The target is NADPH-dependent diflavin oxidoreductase 1 (ATR3) from Arabidopsis thaliana.

Target sequence: KPDCFLKMTRNEVLTKAESTKDVRHFEFQFVSSTIEYEVGDVVELLPSQNSSVVDAFIERCGLDPESFITVGPRETENSSFSEEMITQIPIKLKTFVELTMDVTSASPRRYFFEIMSFYATAEHEKERLQYFASPEGRDDLYNYNQKERRSILEVLEDFPSVQIPFDWLVQLVPPLKPRAFSISSSPLAHPAAVHLTVSIVSWITPYKRTRKGLCSSWLASLAPEQEVNIPVWFHKGSLPAPSQSLP

Starting nanobody, numbered sequentially rather than by an antibody scheme: QVQLQESGGGLVQPGGSLRLSCAASGFTFEDYAMHWVRQAPGEGREWVSDISYSGGRTYYADSVKGRFTIARDNVKNTLYLLMDSLKSDDTAVYYCAKEGDYWDESSGFDYWGQGTQVTVSS

Folding the sequences together gives this model.
Amino acid sequence: KPDCFLKMTRNEVLTKAESTKDVRHFEFQFVSSTIEYEVGDVVELLPSQNSSVVDAFIERCGLDPESFITVGPRETENSSFSEEMITQIPIKLKTFVELTMDVTSASPRRYFFEIMSFYATAEHEKERLQYFASPEGRDDLYNYNQKERRSILEVLEDFPSVQIPFDWLVQLVPPLKPRAFSISSSPLAHPAAVHLTVSIVSWITPYKRTRKGLCSSWLASLAPEQEVNIPVWFHKGSLPAPSQSLP
Amino acid sequence: QVQLQESGGGLVQPGGSLRLSCAASGFTFEDYAMHWVRQAPGEGREWVSDISYSGGRTYYADSVKGRFTIARDNVKNTLYLLMDSLKSDDTAVYYCAKEGDYWDESSGFDYWGQGTQVTVSS
Repeated sequence: KPDCFLKMTRNEVLTKAESTKDVRHFEFQFVSSTIEYEVGDVVELLPSQNSSVVDAFIERCGLDPESFITVGPRETENSSFSEEMITQIPIKLKTFVELTMDVTSASPRRYFFEIMSFYATAEHEKERLQYFASPEGRDDLYNYNQKERRSILEVLEDFPSVQIPFDWLVQLVPPLKPRAFSISSSPLAHPAAVHLTVSIVSWITPYKRTRKGLCSSWLASLAPEQEVNIPVWFHKGSLPAPSQSLP
Repeated sequence: QVQLQESGGGLVQPGGSLRLSCAASGFTFEDYAMHWVRQAPGEGREWVSDISYSGGRTYYADSVKGRFTIARDNVKNTLYLLMDSLKSDDTAVYYCAKEGDYWDESSGFDYWGQGTQVTVSS
């Protein structure tokens, strides 16, 4: 559950046109409720994934984006049925993927490749996936997957015979996580507003692929008139957290 | 819980050498690539080097290539950085970092340690 929602009211490029860096000043207002914060506190924002990438993932996996699904507790806890069998509200599959499954900015782990091998129907694909999952292939897997920053979708497209059931995909695809930013505004100077200064993250992989940070790129793509409500969480600035430390 | 503890920093003269160590616990060490990252006073963090799961692939920033060697011991769950031909520009706090699943604004790291200070001065 988010603490509240923000909407963007300003998106200003701070870097000069000839610069190789892109740094933005963003301003946000609270949508319905306000949260008291102090200068130097951290806000986490849940990024929106590119809808066409989500659509491509759903299509590649042979799924119906308009179908409804229910995600519930594990069945293996039969002796505790009463508390763990609480029914969930049905949700459209596309909405679930958009909000909970990181198909754009996370690379799959070795176990994902092992499961893919069980669902590969082309023999050469099965053999290569088994190799990647093996001790002998793990350094080659690092080079193929993590060093190149391949997404789940890019991996699935390289192994077209693989069809993984949705239940496995829910377990194996990394969850979409909020991203943390230091707040640059003071509520004394800017009541009911949150300002951020954000460097738009990008880098080039060893095979010359350009990768961009999901949240920073998404924020840069927003215009104030779009009326997008962003779910956010506030934390005190003294909290130890993984930082946005390396470009 | 994941813990990373760097050690081996210190004061050294230009041209000298140091070996940094990072003891890891709380996760299956051999299943993750490991990184060294440094931060000089008043500057942002700079990626230095990374190493694949079994150590067969290593990568270095241009500023340290040929002078630094990354290694890992998966039996002892320890990451190393051998630094040779040290320069004053290498003065920084050095962090050991565990690679995670996400490569966006976090630069792909789940956790890093408290750091160890390396100072190169005459």

Every structure here, and every gain, loss or tie, is computed rather than measured.

What does Phe109Thr, in the binder's CDR3 loop, do?

Prediction: The variant ranks level with the starting design, which remains the parent. Neither side chain keeps contact with the target. The pose shifts, and binder Tyr32 gains a hydrogen bond to target Arg109 while binder Glu30 loses one to target Arg138, so gains and losses may cancel.

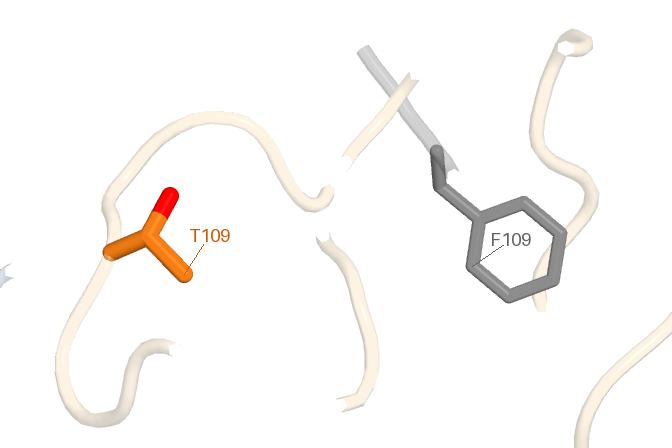
Phe109Thr, with the old binder overlaid on the new pose: old side chain gray, new orange, and no target residue (otherwise blue) near enough to draw. Dashes in these pictures mark polar contacts in a single prediction; the text goes by what most predictions agree on, which may be fewer bonds.

What about Arg57Ser/Ser106Pro, in CDR2 and CDR3?

Prediction: The pair is expected to enhance affinity and becomes the parent. Binder position 57 trades a salt bridge with target Asp140 for a hydrogen bond to Asn143. Pro106 rests against target Phe181 and Gln244, where serine had no lasting partner, although binder Glu105 loses its salt bridge to target Arg179. Proline may also stiffen the loop, but neither swap can be credited alone.

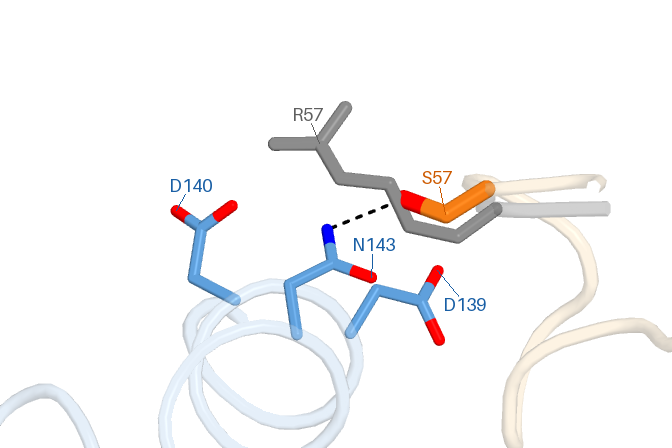
Arg57Ser beside target Asp139, Asp140 and Asn143.

How does Glu105Tyr/Tyr111Ser, within CDR3, compare?

Prediction: The ranking hardly moves, and the parent stays. Binder Glu105 only grazes target Gln244, whereas tyrosine lies against Arg179, Pro242 and Gln244 and hydrogen-bonds to the Pro178 backbone. Binder position 111 has no stable contact either way. More contact need not mean a higher rank.

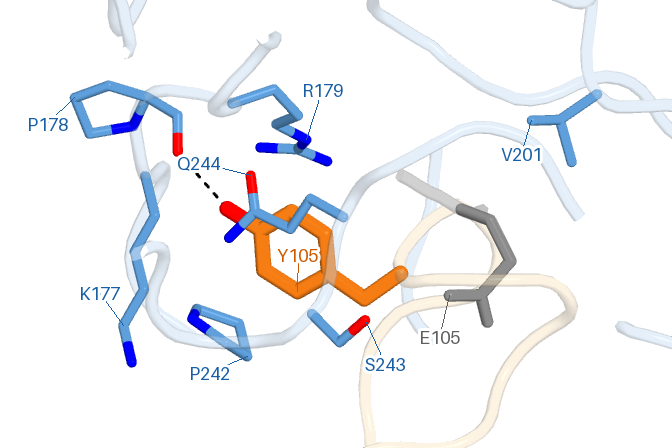
Glu105Tyr with target residues including Pro178, Arg179, Pro242 and Gln244.

What follows from Ala33Ile/Asp50Val/Asp104Gln/Pro106Val, spread over all three CDRs?

Prediction: This variant ranks far lower and is dropped. It cannot be placed reliably on the target, so only the parent's contacts offer clues. There, binder Asp50 and Asp104 pair with target Lys147 and Arg179, respectively, while binder Ala33 meets target Tyr142 and binder Pro106 meets target Phe181. Removing both charges and perhaps crowding Tyr142 could explain the fall, but no swap is isolated.

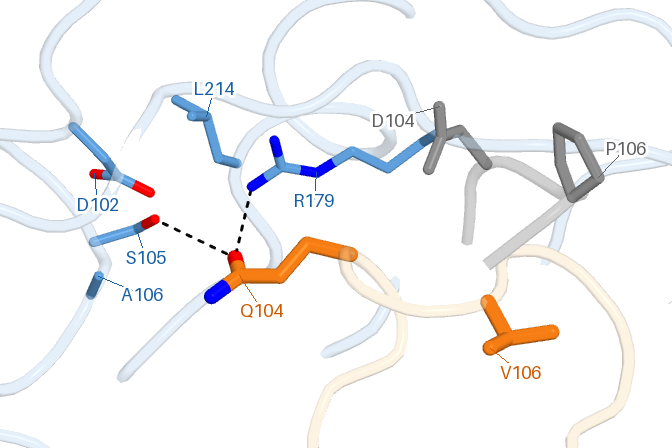
Asp104Gln/Pro106Val, with the old binder overlaid on the new pose, near target Asp102, Ser105, Ala106, Arg179 and Leu214.

Where does Pro106Ser/Ser107Tyr, at neighboring CDR3 positions, land?

Prediction: It is expected to reduce affinity, so the parent is kept. Binder Ser106 touches target Arg179 in place of proline's partners, Phe181 and Gln244. The tyrosine reaches target Gln244, where the old serine only brushed Pro178 and Ala180. Binder Trp103 also loses its backbone pairing with target Ser105, though another hydrogen bond replaces it. A looser loop without proline is one possible cause.

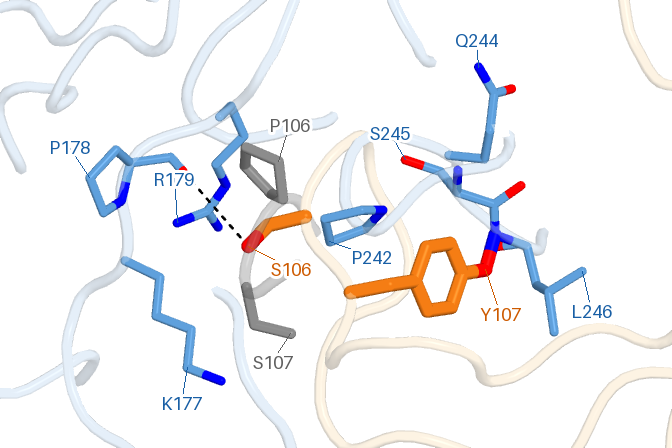
Pro106Ser/Ser107Tyr, with the old binder overlaid on the new pose, near target Pro178, Arg179 and Gln244.

What happens with Ser57Arg/Asp101Asn/Glu105Ser/Ser107Tyr/Tyr111Ser, a CDR2 reversal plus four CDR3 swaps?

Prediction: The variant ranks slightly higher, and all five swaps pass into the parent. In a shifted pose, binder Arg57 recovers its salt bridge with target Asp140. Binder Asn101 gives up aspartate's salt bridge to target Arg109 but lies against it, and pairs backbone to backbone with target Ser107. Binder Ser105 and Tyr107 make only glancing contact, and Ser111 none that lasts. The small gain belongs to the set.

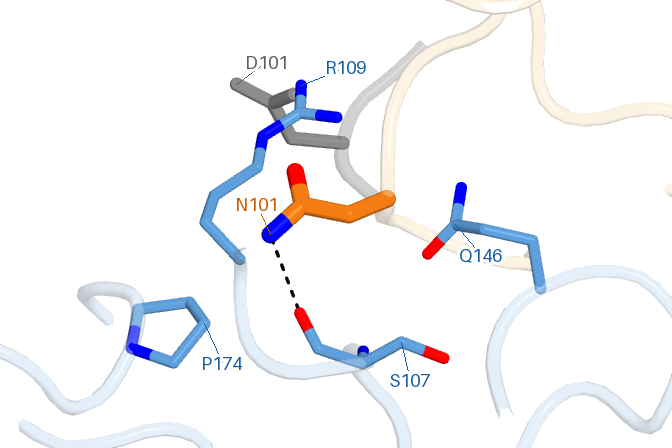
Asp101Asn among target Ser107, Arg109, Gln146 and Pro174.

What is the effect of adding two acids to CDR3 with Ser105Glu/Gly108Asp?

Prediction: Expected affinity is essentially unchanged, and neither swap is kept. Binder Glu105 skims target Val201 and Trp203 just as serine does, and binder Asp108, like glycine, finds no steady partner. Neither acid forms a salt bridge with the target, which may be why they matter so little.

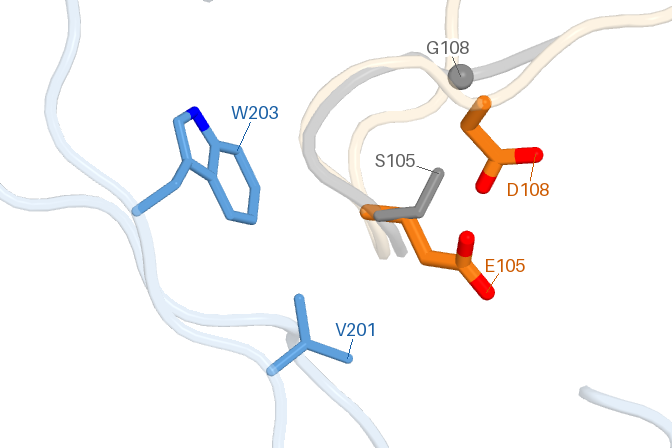
Ser105Glu/Gly108Asp with target Val201 and Trp203.

What comes of Gly55Asn/Tyr102Met/Tyr107Gln, with one swap in CDR2 and two in CDR3?

Prediction: The set is expected to reduce affinity sharply, and the parent is retained. The variant's position on the target is too uncertain to assign new contacts. In the parent, binder Tyr102 nestles among target Ala106, Pro174, Pro175 and Lys177 and hydrogen-bonds to the Pro175 backbone, whereas binder Gly55 and Tyr107 merely brush target Asp139 and Arg149, respectively. Methionine has neither tyrosine's ring nor its hydroxyl, so Tyr102Met is a plausible cause, though its effect cannot be separated from the other swaps.

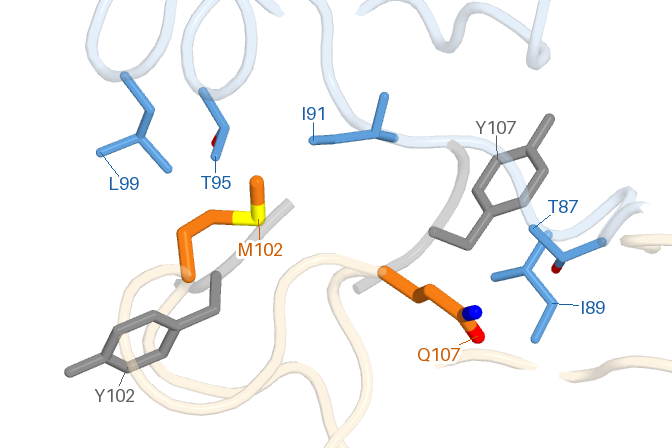
Tyr102Met/Tyr107Gln, with the old binder overlaid on the new pose, near target Thr87, Ile89, Ile91, Thr95 and Leu99.

And Lys98Arg/Ser105Glu, at the base and middle of CDR3?

Prediction: A slightly higher rank makes this the parent. Binder Lys98 sits near target Arg109, positive beside positive, whereas Arg98 has no persistent target contact. Arginine is also positive, so any relief of repulsion would presumably come from its placement. Binder position 105 still only skims target Val201 and Trp203. That hints at Arg98 as the cause, though it is not tested alone.

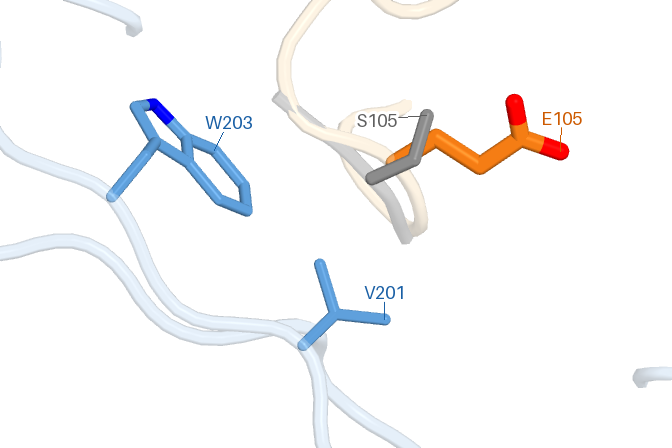
Ser105Glu beside target Val201 and Trp203.

How does Ser52His/Tyr59Ser/Asp104Tyr, in CDR2 and CDR3, fare?

Prediction: It ranks lower and is set aside. Binder His52 still touches target Asp139 and Tyr142 but lacks serine's hydrogen bond to Asp139. Shortening binder Tyr59 removes contacts with target Asn143 and Lys147. Tyr104 hydrogen-bonds to the target's Lys177 backbone but cannot form aspartate's salt bridge with Arg179, which binder Glu105 takes up. Binder Asp50 also loses its bridge to target Lys147, so the cost may be spread across the polar network.

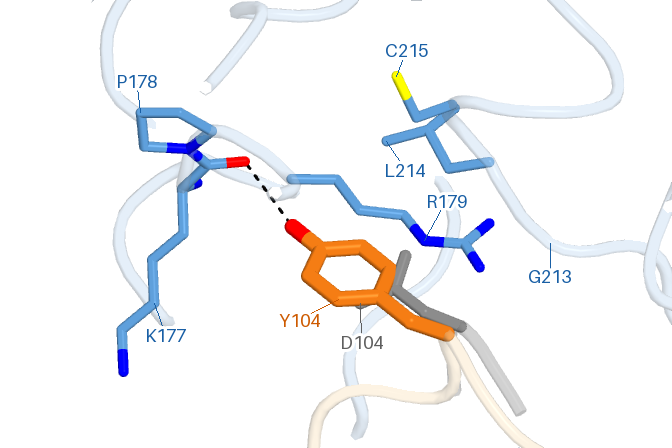
Asp104Tyr with target residues including Lys177, Arg179 and Leu214.

What does Asp50Glu, lengthening a CDR2 acid by one carbon, change?

Prediction: The variant ranks about even with the parent, which stays. Either acid hydrogen-bonds to target Tyr142 and forms a salt bridge with Lys147, so the site appears to accept both lengths. New contacts elsewhere, including binder framework Arg45 against target Ala241 and Gln244, bring no clear benefit.

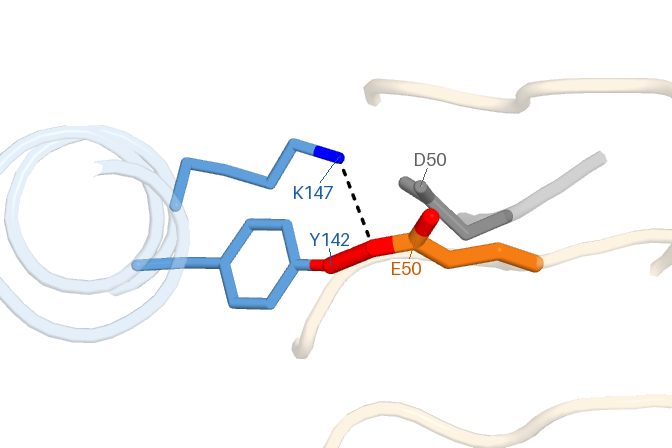
Asp50Glu beside target Tyr142 and Lys147.

What about Glu105Thr alone, in CDR3?

Prediction: No real change in affinity is expected, and the parent stands. The smaller, neutral threonine grazes target Val201 and Trp203 as glutamate does, along with Pro247. The binder's framework gains contacts with target Gln244 and Pro247, while binder Arg57 leaves target Asn143. Charge at binder position 105 seems dispensable here.

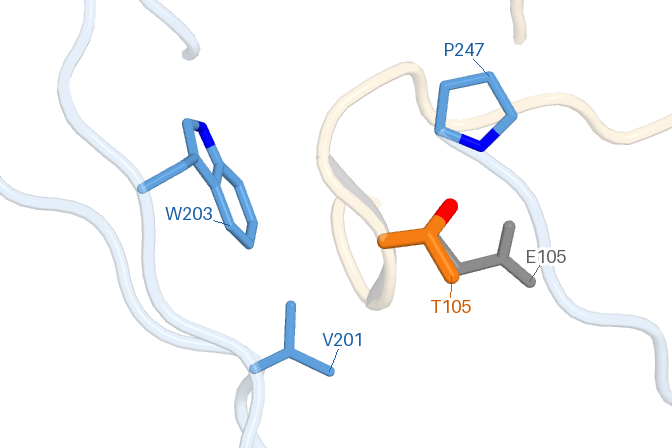
Glu105Thr near target Val201, Trp203 and Pro247.

What happens when the two are combined as Asp50Glu/Glu105Thr?

Prediction: Together they rank slightly higher and are carried forward. Binder Glu50 keeps the bonds to target Tyr142 and Lys147, and Thr105 lightly touches target Val201, Trp203 and Gln244. These contacts do not explain why two individually neutral swaps give a small gain.

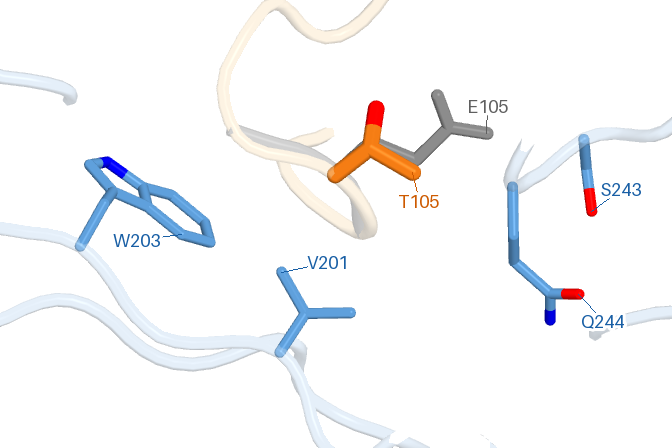
Glu105Thr near target Val201, Trp203, Ser243 and Gln244.

How does Gly108Asp, in CDR3, do by itself?

Prediction: It ranks alongside the parent and is not adopted. Neither residue holds a target contact. Elsewhere, binder Glu99 gains a salt bridge with target Arg149 while binder Asp31 loses its backbone hydrogen bond to target Arg109, changes that may offset each other.

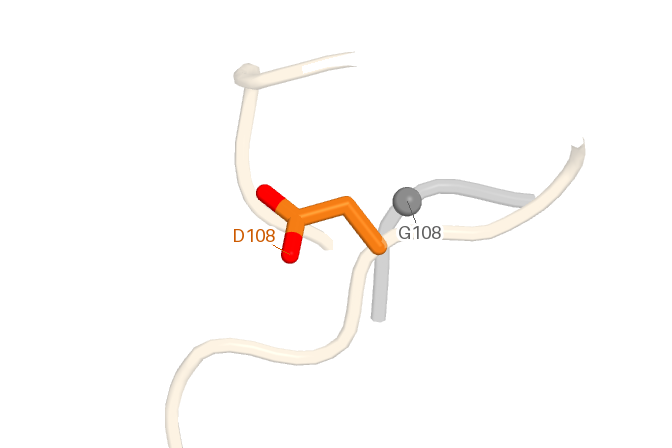
Gly108Asp, with no target residue near enough to draw.

The best design overall carries Asp50Glu/Lys98Arg/Asp101Asn/Glu105Thr/Ser106Pro/Ser107Tyr/Tyr111Ser. It ranks far higher than the start, and its interface is predicted with confidence.

Its sequence: QVQLQESGGGLVQPGGSLRLSCAASGFTFEDYAMHWVRQAPGEGREWVSEISYSGGRTYYADSVKGRFTIARDNVKNTLYLLMDSLKSDDTAVYYCAREGNYWDTPYGFDSWGQGTQVTVSS

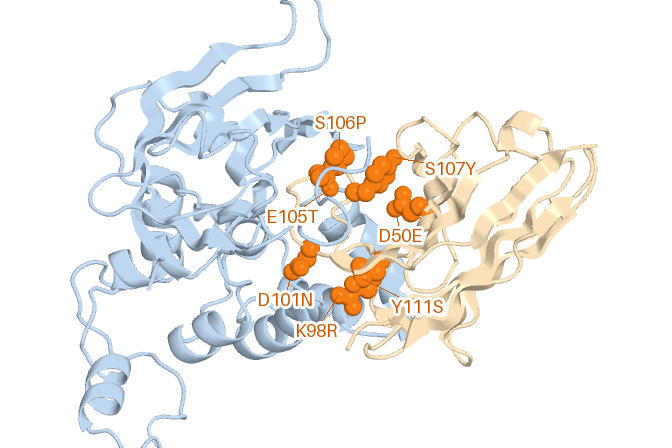
The final complex, with the target pale blue, the binder pale orange and side chains that differ from the start as orange spheres.

So what does this target want from a binder? In CDR2, the predictions favor an acid at 50 for target Tyr142 and Lys147, a small hydrogen-bonding residue at 52 for target Asp139, and tyrosine at 59 against target Lys147. In CDR3, they favor Asn101 along the target's Ser107 backbone, aromatic Tyr102 against target Pro174 and Pro175, Trp103 against target Arg149 and Trp203, an acid at 104 for target Arg179, and proline at 106. Much of this is inferred from grouped swaps, and the case for Trp103 rests on contacts alone.

Binder positions 105, 108, 109 and 111 appear tolerant of the swaps tried. The predictions argue against combinations that strip the acids at 50 or 104, the ring at 102 or the proline at 106, even when new contacts form in exchange.